# Designing a minibinder against FlgN

The target is a FlgN protein from Negativicutes, or possibly one domain of it. The binder is an 88-residue minibinder with two helices.

Target sequence: MKQQWEKLIAVLDEMLALYRAILSLSQEKRSILVAADGQKLEQITKQEELLILQAGKLEKRREKVISEIGASQGFGPSETNISKLKELTDDTTAKRLDEISEQLTKVFAELGTVNEVNTKLIKQALVFVNYNINILAQSTTSPTYAPEGKSGQTGNSRNWVDRKV

Starting design: MSSASEPLAELFSEDDGDDRLIQLLQLEPKMTVAIVEFGKILKIYLDIDDSGSSPDSEEKKKKLKKMMEELRELIKEALKEYDEVMKQ

Backbone model:
Amino acid sequence: MKQQWEKLIAVLDEMLALYRAILSLSQEKRSILVAADGQKLEQITKQEELLILQAGKLEKRREKVISEIGASQGFGPSETNISKLKELTDDTTAKRLDEISEQLTKVFAELGTVNEVNTKLIKQALVFVNYNINILAQSTTSPTYAPEGKSGQTGNSRNWVDRKV
Amino acid sequence: MSSASEPLAELFSEDDGDDRLIQLLQLEPKMTVAIVEFGKILKIYLDIDDSGSSPDSEEKKKKLKKMMEELRELIKEALKEYDEVMKQ
């Protein structure tokens, strides 16, 4: 029984560290999205996806350990919440559960906020995507034009398209 | 503090909370990968356009345009799902 409580604390500690790492990447991603740095965005997104996959695995492990504790005490999964877990264990473990749960709640709130900001930046990038697709559709029925301003300059690939209005 | 205790209960339950956040966290990177791929494909398209026209290059450009359209639809679908999860 003590071994299962130690497993639970260990899983929750791993979850806290992992979600903090995800938060750190998500915060860095904001400045990368603003800068439109595609190489850095690809690199950080791959790291983020790996950590999120690990988070899903830890969630399943947490669920299994909680289920095992509940079953050993005669409770089903729906009966095994944090209040019940704290009643079933000693004061030291209950205090640790409270500490980790409070820290996880704070990280989740920050993650939600940062994820929402990053998604708004992605919505702005979709405007860029739509703009370019519309230009390419015009080239099948009309000549492709550069944006207003200088045209024909070598060394600036994003402005090579000559556009007449 | 009653609001804080409710989120804590969700962390130890199968019903809510963690799954919603993970869904949102999984959706956002899929959109950024699609944006990155769109940029790469657009660059290839523009490089071919600068190199002049041939039947082979026109066929490749057509394929690249279709890929870009598919990437746009992926982003739109993921944003729609994201917005629906956020409304829960």
């Amino acid at each position: 029984m003590k071994q299962q409580w130690e497993k639970l604390i260990a899983v929750l500690d791993e979850m806290l560290a992992l979600y903090r790492a995800i938060l750190s990447l998500s915060q860095e991603k904001r400045s990368i999205l603003v800068a439109a740095d595609g190489q850095k965005l690809e690199q950080i997104t791959k790291q983020e996806e790996l950590l999120i996959l690990q988070a899903g695995k830890l969630e399943k492990r947490r669920e299994k350990v909680i289920s095992e504790i509940g079953a050993s005490q005669g409770f089903g999964p729906s009966e095994t919440n944090i209040s019940k877990l704290k009643e079933l264990t000693d004061d030291t473990t209950a205090k640790r559960l409270d500490e980790i749960s409070e820290q996880l709640t704070k990280v989740f709130a920050e993650l939600g906020t940062v994820n929402e900001v990053n998604t708004k930046l992605i919505k702005q990038a979709l405007v860029f995507v739509n703009y370019n697709i519309n230009i390419l559709a015009q080239s099948t029925t009309s000549p492709t034009y550069a944006p207003e301003g200088k045209s024909g300059q070598t060394g600036n690939s994003r402005n090579w398209v000559d556009r007449k209005v | 503090m009653s609001s804080a205790s409710e989120p804590l209960a969700e962390l130890f339950s199968e019903d809510d909370g963690d799954d919603r956040l993970i869904q949102l966290l999984q959706l956002e990177p899929k959109m950024t990968v699609a944006i990155v791929e769109f940029g790469k494909i657009l660059k290839i398209y523009l490089d071919i356009d600068d190199s002049g026209s041939s039947p082979d290059s026109e066929e490749k450009k057509k394929k690249l345009k279709k890929m870009m359209e598919e990437l746009r639809e992926l982003i739109k679908e993921a944003l729609k799902e994201y917005d629906e999860v956020m409304k829960q």

The site is a long helical surface, mixing nonpolar target residues such as F108, I122, V129 and L136 with charged ones such as K29, E59, R62 and E63. Every structure here, and every gain, loss or tie, is a computed estimate rather than a measurement. Swaps are always in the binder, and the working design is the best one so far.

## 1. L8K, E14H, K40R

L8 rests on the target's S101, E14 lies near the like-charged E63, and K40 forms a salt bridge with E42. For this variant, we'd expect binding to be on par with the starting design's, which remains the working design.

K8 only grazes target I82, H14 and R40 have no lasting partners, and the bridge from binder D18 to target R62 disappears. Relief of repulsion may offset the lost bridges.

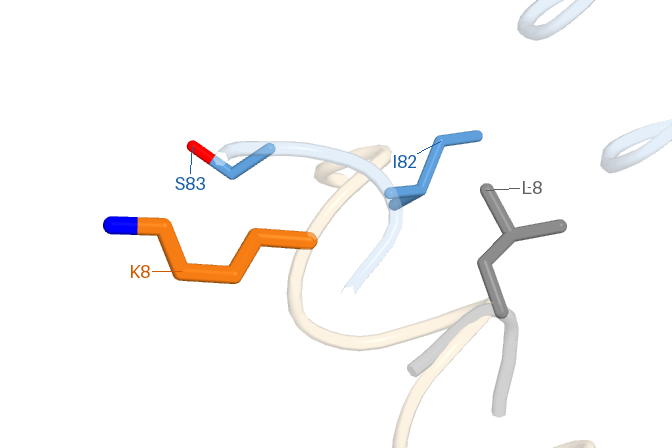
L8K near target I82 and S83, with the old binder overlaid on the new pose; in close-ups, old side chains are gray, new ones orange and target residues blue. In every panel, a dashed line is a polar contact in that particular model; the description keeps to bonds found in a majority of the models.

## 2. L11M, K30H

L11 packs against the target's S101, L104 and F108, and its backbone hydrogen-bonds to R62. K30 has no regular partner. Predicted binding is unchanged, so neither swap is kept.

M11 makes only glancing contacts and H30 none that persist, suggesting that snug packing at position 11 is dispensable.

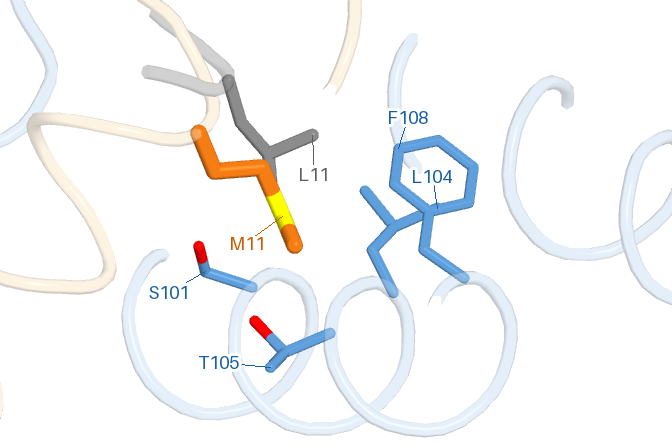
L11M beside target S101, L104, T105 and F108.

## 3. A9G, K65Y, L79I

A9 brushes the target's I82, K65 touches L136 and hydrogen-bonds to its backbone, and L79 lies against K123. With these swaps, the modelled complex holds as before, and the working design stands.

Y65 trades the hydrogen bond for packing on target I133, L136 and A137, perhaps an even exchange. I79 still meets K123, while G9 loses touch.

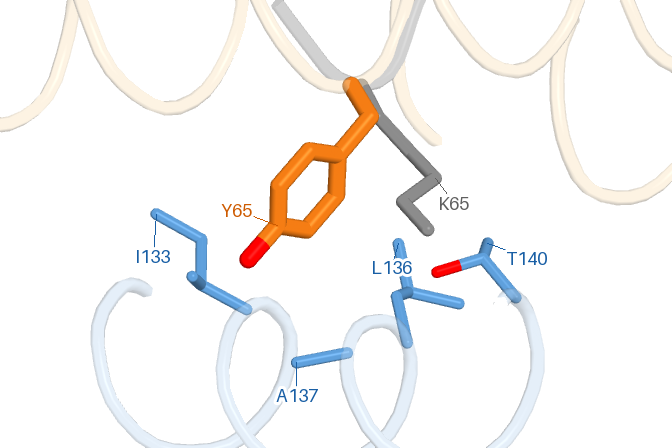
K65Y with target I133, L136, A137 and T140.

## 4. E14R, D18Q, L25V

E14 sits by the target's E63. D18 bridges to R62 but is close to the acidic E59, and L25 packs on I52, L111 and N115. We'd expect this variant to bind about as well as the working design, which stays.

R14 finds no partner, Q18 hydrogen-bonds to target E59, and the shorter V25 keeps I52 and L111 but not N115. Less repulsion may balance less packing.

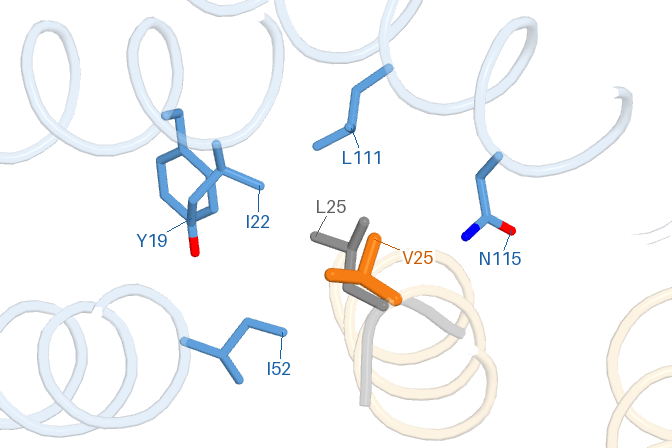
L25V among target Y19, I22, I52, L111 and N115.

## 5. L8W, L21K, Y45F

L8, L21 and Y45 rest on the target's S101, F108 and L136, respectively. The binding prediction is unchanged, and the swaps are set aside.

W8 just reaches target L104. K21 still lies on F108, presumably through its hydrocarbon stem, and F45 keeps L136, a contact that needs no hydroxyl.

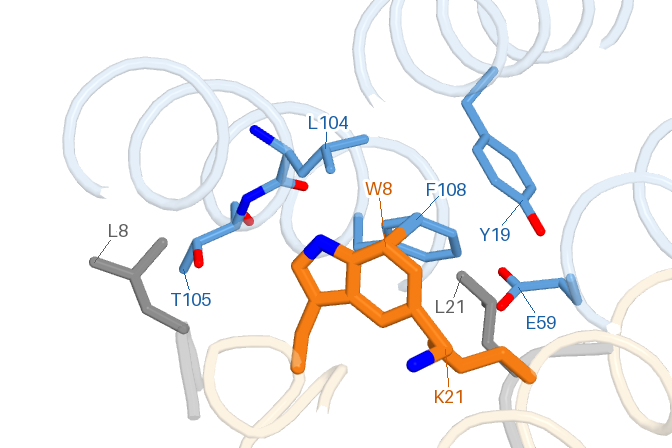
L8W and L21K near target Y19, E59, L104, T105 and F108, with the old binder overlaid on the new pose.

## 6. E14L, E37R, F38Q

E14 and E37 lie near the target's like-charged E63 and E42, while F38 covers F128, V129, N132 and I133. Owing to these swaps, the modelled complex weakens, so they are dropped.

The binder shifts, L14 meets target F108, and R37 has no stable contact. Q38 retains only V129 and I133. Replacing an aromatic ring with a polar amide on this mostly nonpolar patch is a plausible cause, though it is not tested alone.

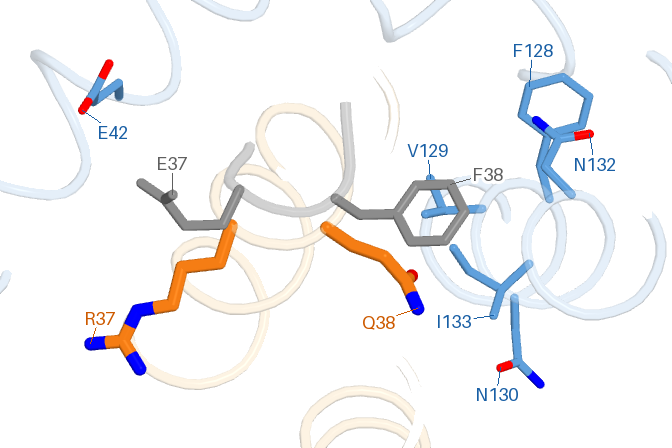
F38Q and E37R with target E42, F128, V129, N130, N132 and I133.

## 7. E14S, D16E, E69K

E14 is next to the target's E63, D16 has no lasting contact, and E69 skims I133. Here we'd expect binding to match the working design's, and nothing is carried forward.

K69 settles against target I133, while S14 and E16 have no consistent partners. Removing the acid at position 14 again brings no evident gain.

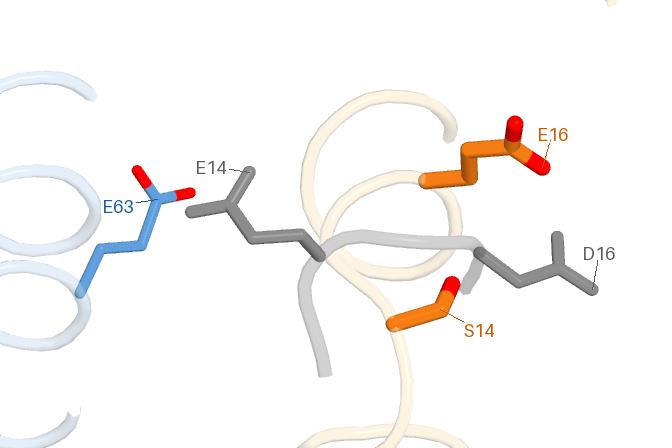
E14S and D16E with target E63.

## 8. F12E, I35L

F12 packs among the target's L12, I66, I82, L85 and S101, and I35 touches I122 and A125. Predicted binding improves, and this variant becomes the working design.

The pose shifts. E12 barely reaches target N81, and binder L8 and L11 lose contacts too. L35 keeps A125 and picks up W160, while binder M31 gains T119. Leucine's shape may suit the middle of the site, but the swaps are not separated, and the contacts do not readily explain a gain despite so much lost packing.

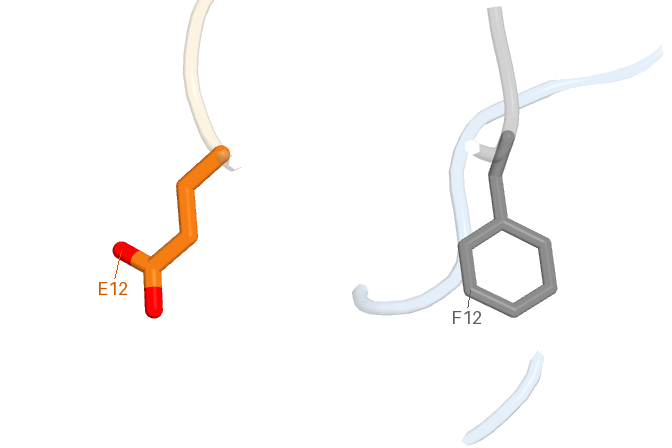
F12E, with the old binder overlaid on the new pose and no target residue near enough to draw.

## 9. R72D, Y82T

On the second helix, R72 lies across the target's V129 and I133. Y82 packs on N115 and T119 and hydrogen-bonds to N115. With both swapped, the modelled complex weakens sharply, and the pair is discarded.

The binder adopts a different pose, with neither D72 nor T82 in steady contact. Both are probably too short to replace the original side chains, although either could account for most of the loss.

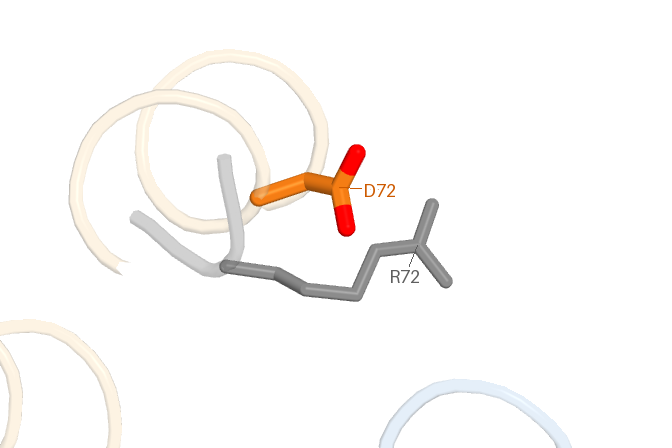
R72D, with the old binder overlaid on the new pose and no target residue within drawing range.

## 10. D18N, Y45F

D18 now rests on the target's F108, and Y45 on L136. We'd expect binding on par with the working design's, so it is retained.

Both contacts survive these conservative swaps, though the pose shifts and binder L35 leaves target W160. The hydroxyl at position 45 again looks unnecessary.

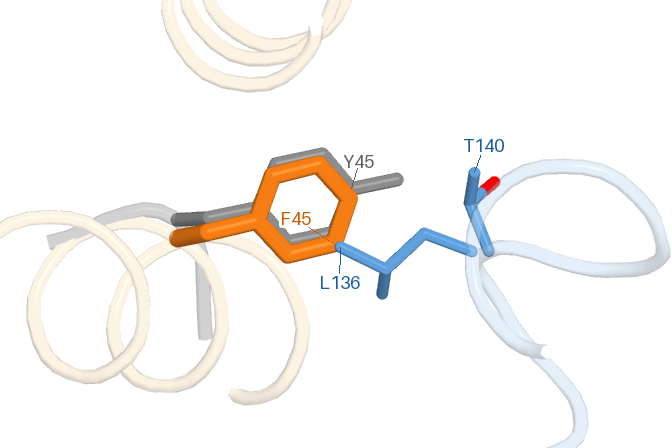
Y45F beside target L136 and T140.

## 11. M31I, K43E, D47T

M31 packs on the target's T119 and I122, whereas K43 and D47 have no regular partners. Predicted binding is weaker than the working design's, and the swaps are not kept.

I31 only grazes target I122, and E43 and T47 make no lasting contact. As the pose shifts, binder T32 loses I122 and its hydrogen bond to T45. Isoleucine may lack methionine's flexible reach, but the two charge changes could also contribute.

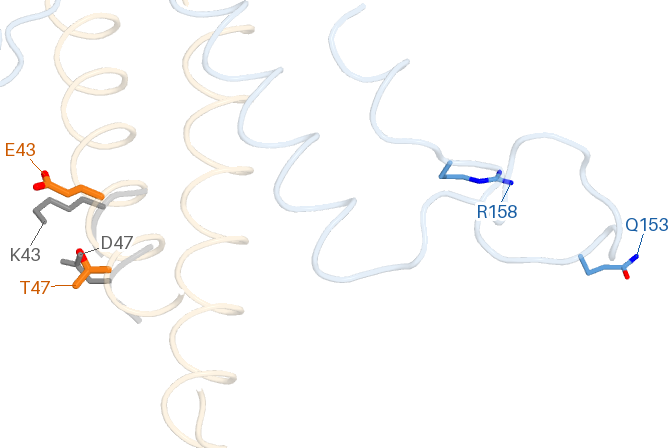
K43E and D47T with target Q153 and R158.

## 12. L35R, K65A, M68R

L35 touches the target's A125 and W160, K65 touches L136 and A137, and M68 also rests on L136. Owing to these swaps, the complex is predicted to weaken greatly, and the working design stands.

No reliable pose emerges, so new contacts cannot be read. Likely liabilities are two bulky, charged arginines facing nonpolar surface and an alanine too small to cover L136.

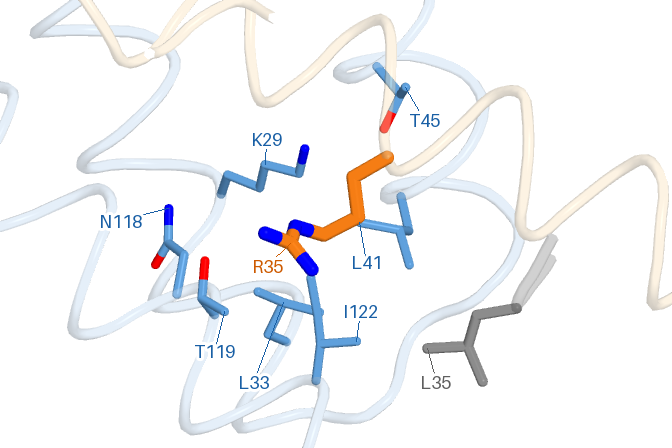
L35R overlaid on the earlier design's pose, with target K29, L33, L41, T45, N118, T119 and I122.

## 13. M1F, L42R, Y82Q

M1 is at the binder's free end, L42 touches the target's N132, and Y82 engages N115 and T119. For this variant, we'd expect binding much like the working design's, which stays.

The pose shifts, and F1 and R42 have no stable partners. Q82 hydrogen-bonds to both N115 and T119, suggesting that a long polar side chain can stand in for tyrosine, as the short threonine of step 9 did not.

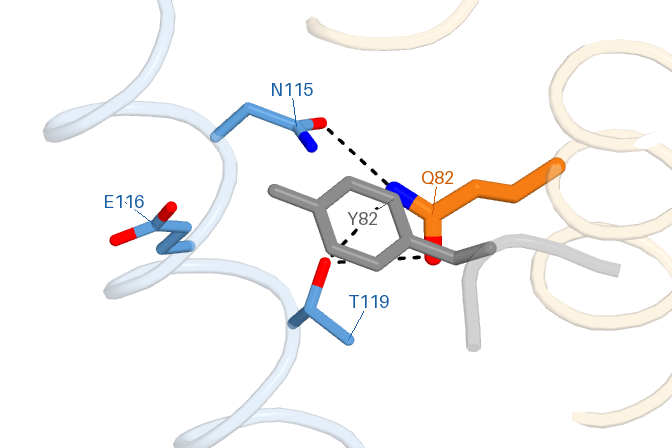
Y82Q with target N115, E116 and T119.

## 14. D18L, P29L, T32S

D18 lies on the target's F108 and P29 on E49. T32 hydrogen-bonds to target K29 and T45 and packs on K29, L41 and I122. Predicted binding improves, and all three swaps enter the working design.

In a shifted pose, L18 contacts target Y19, E59 and F108, L29 reaches T45 and E49, and S32 keeps only the hydrogen bond to K29. Binder D15 gains a salt bridge to R62 and E28 gains packing on N115 and N118, while D83 loses its bridge to K123.

Leucine plausibly suits the aromatic patch better than aspartate or the amides tried at position 18, and removing proline may steady the helix. No swap can be credited individually.

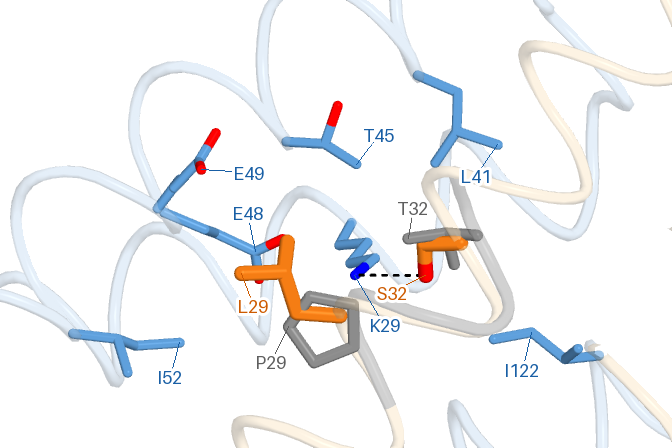
T32S and P29L among target K29, L41, T45, E48, E49, I52 and I122.

## 15. L11W, M67Q, E77D

L11 now touches only the target's S101, and M67 and E77 have no persistent contacts. With these swaps, the modelled complex holds as before, so none is adopted.

W11 spreads over target I82, S101, L104, T105 and F108 and hydrogen-bonds to T105. Q67 and D77 remain unengaged. Binder R72 loses a hydrogen bond to target N130, which might offset the added packing.

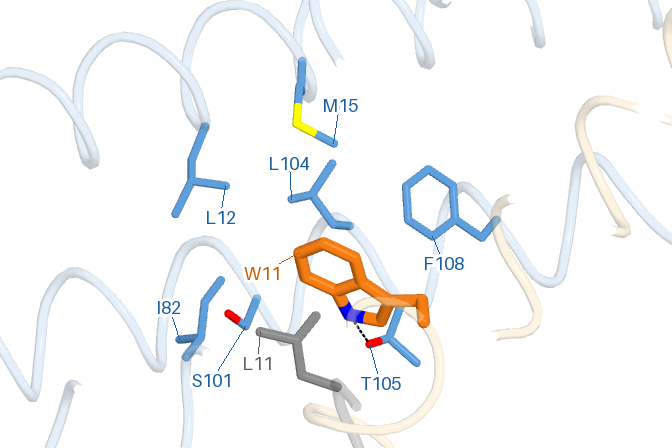
L11W among target L12, M15, I82, S101, L104, T105 and F108, with the old binder overlaid on the new pose.

## 16. L11W, M86Y

L11 rests on the target's S101, and M86 on E116. We'd again expect binding level with the working design's, which is retained.

W11 packs broadly, including on target L12, L104 and F108, and Y86 adds a hydrogen bond to E116. The contacts do not explain why these additions bring no predicted gain.

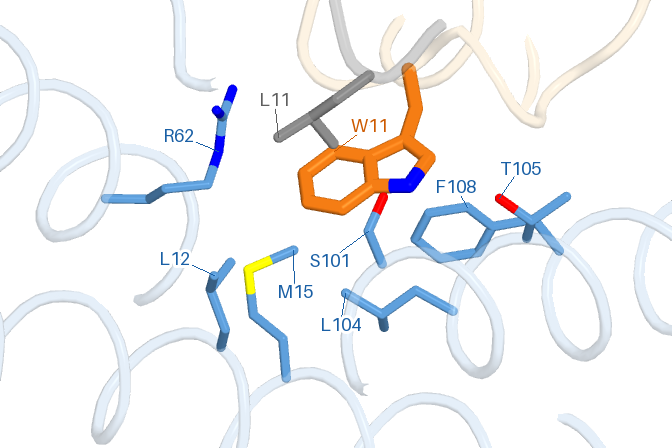
L11W among target L12, M15, R62, S101, L104, T105 and F108, with the old binder overlaid on the new pose.

## 17. S5K, I44K

S5 brushes the target's K86, and I44 has no regular partner. Predicted binding is unchanged, and the swaps are left out.

Neither lysine engages the target, as fits positions outside the main interface. Binder M86 loses its contact with target E116 at no apparent cost.

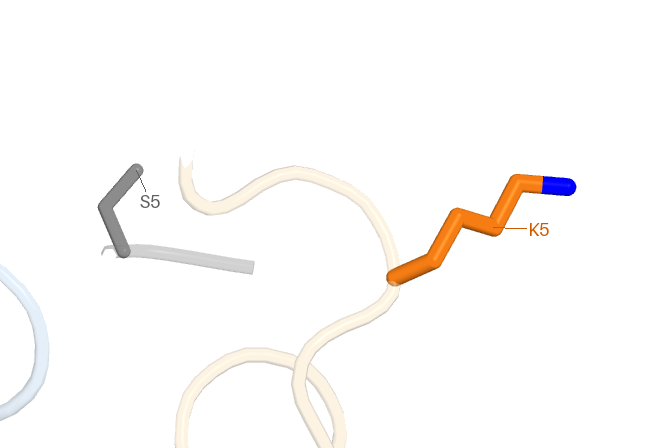
S5K, with the old binder overlaid on the new pose and no target residue close enough to show.

## What this target wants

The best design overall comes from step 14 and carries F12E, I35L, D18L, P29L and T32S. It is predicted to bind better than the start, with a confidently modelled interface.

Final design: MSSASEPLAELESEDDGLDRLIQLLQLELKMSVALVEFGKILKIYLDIDDSGSSPDSEEKKKKLKKMMEELRELIKEALKEYDEVMKQ

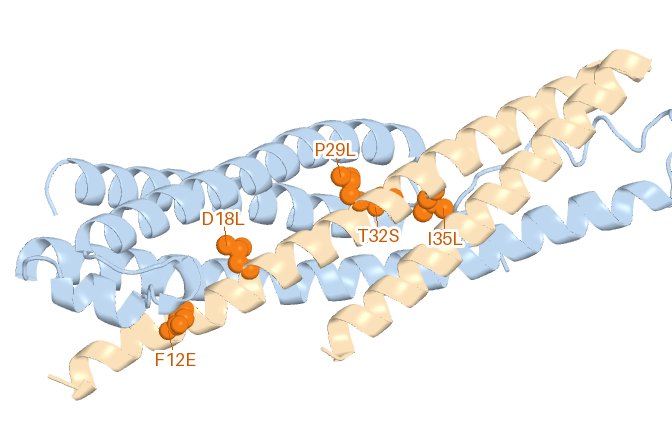
The final complex, with the target pale blue, the binder pale orange and side chains that differ from the start as orange spheres.

The predictions favor nonpolar side chains along the first helix: leucine at binder position 18 against target Y19 and F108, methionine at 31 against I122, leucine at 35 against L41, A125 and W160, and phenylalanine at 38 against V129 and I133. Leucine at 29 and a small hydrogen-bonding serine at 32 accompany them.

On the second helix, they favor reach: lysine or tyrosine at 65 and methionine at 68 over target L136, arginine at 72 across V129 and I133, and tyrosine or glutamine at 82 to hydrogen-bond with N115.

They argue against arginine at 35 and 68, glutamine at 38, isoleucine at 31 and short side chains at 72 and 82, although each was tried only alongside other swaps. Extra bulk at 11 and charge removal at 14 bring no predicted benefit, and the best design does without the aromatic side chain at 12.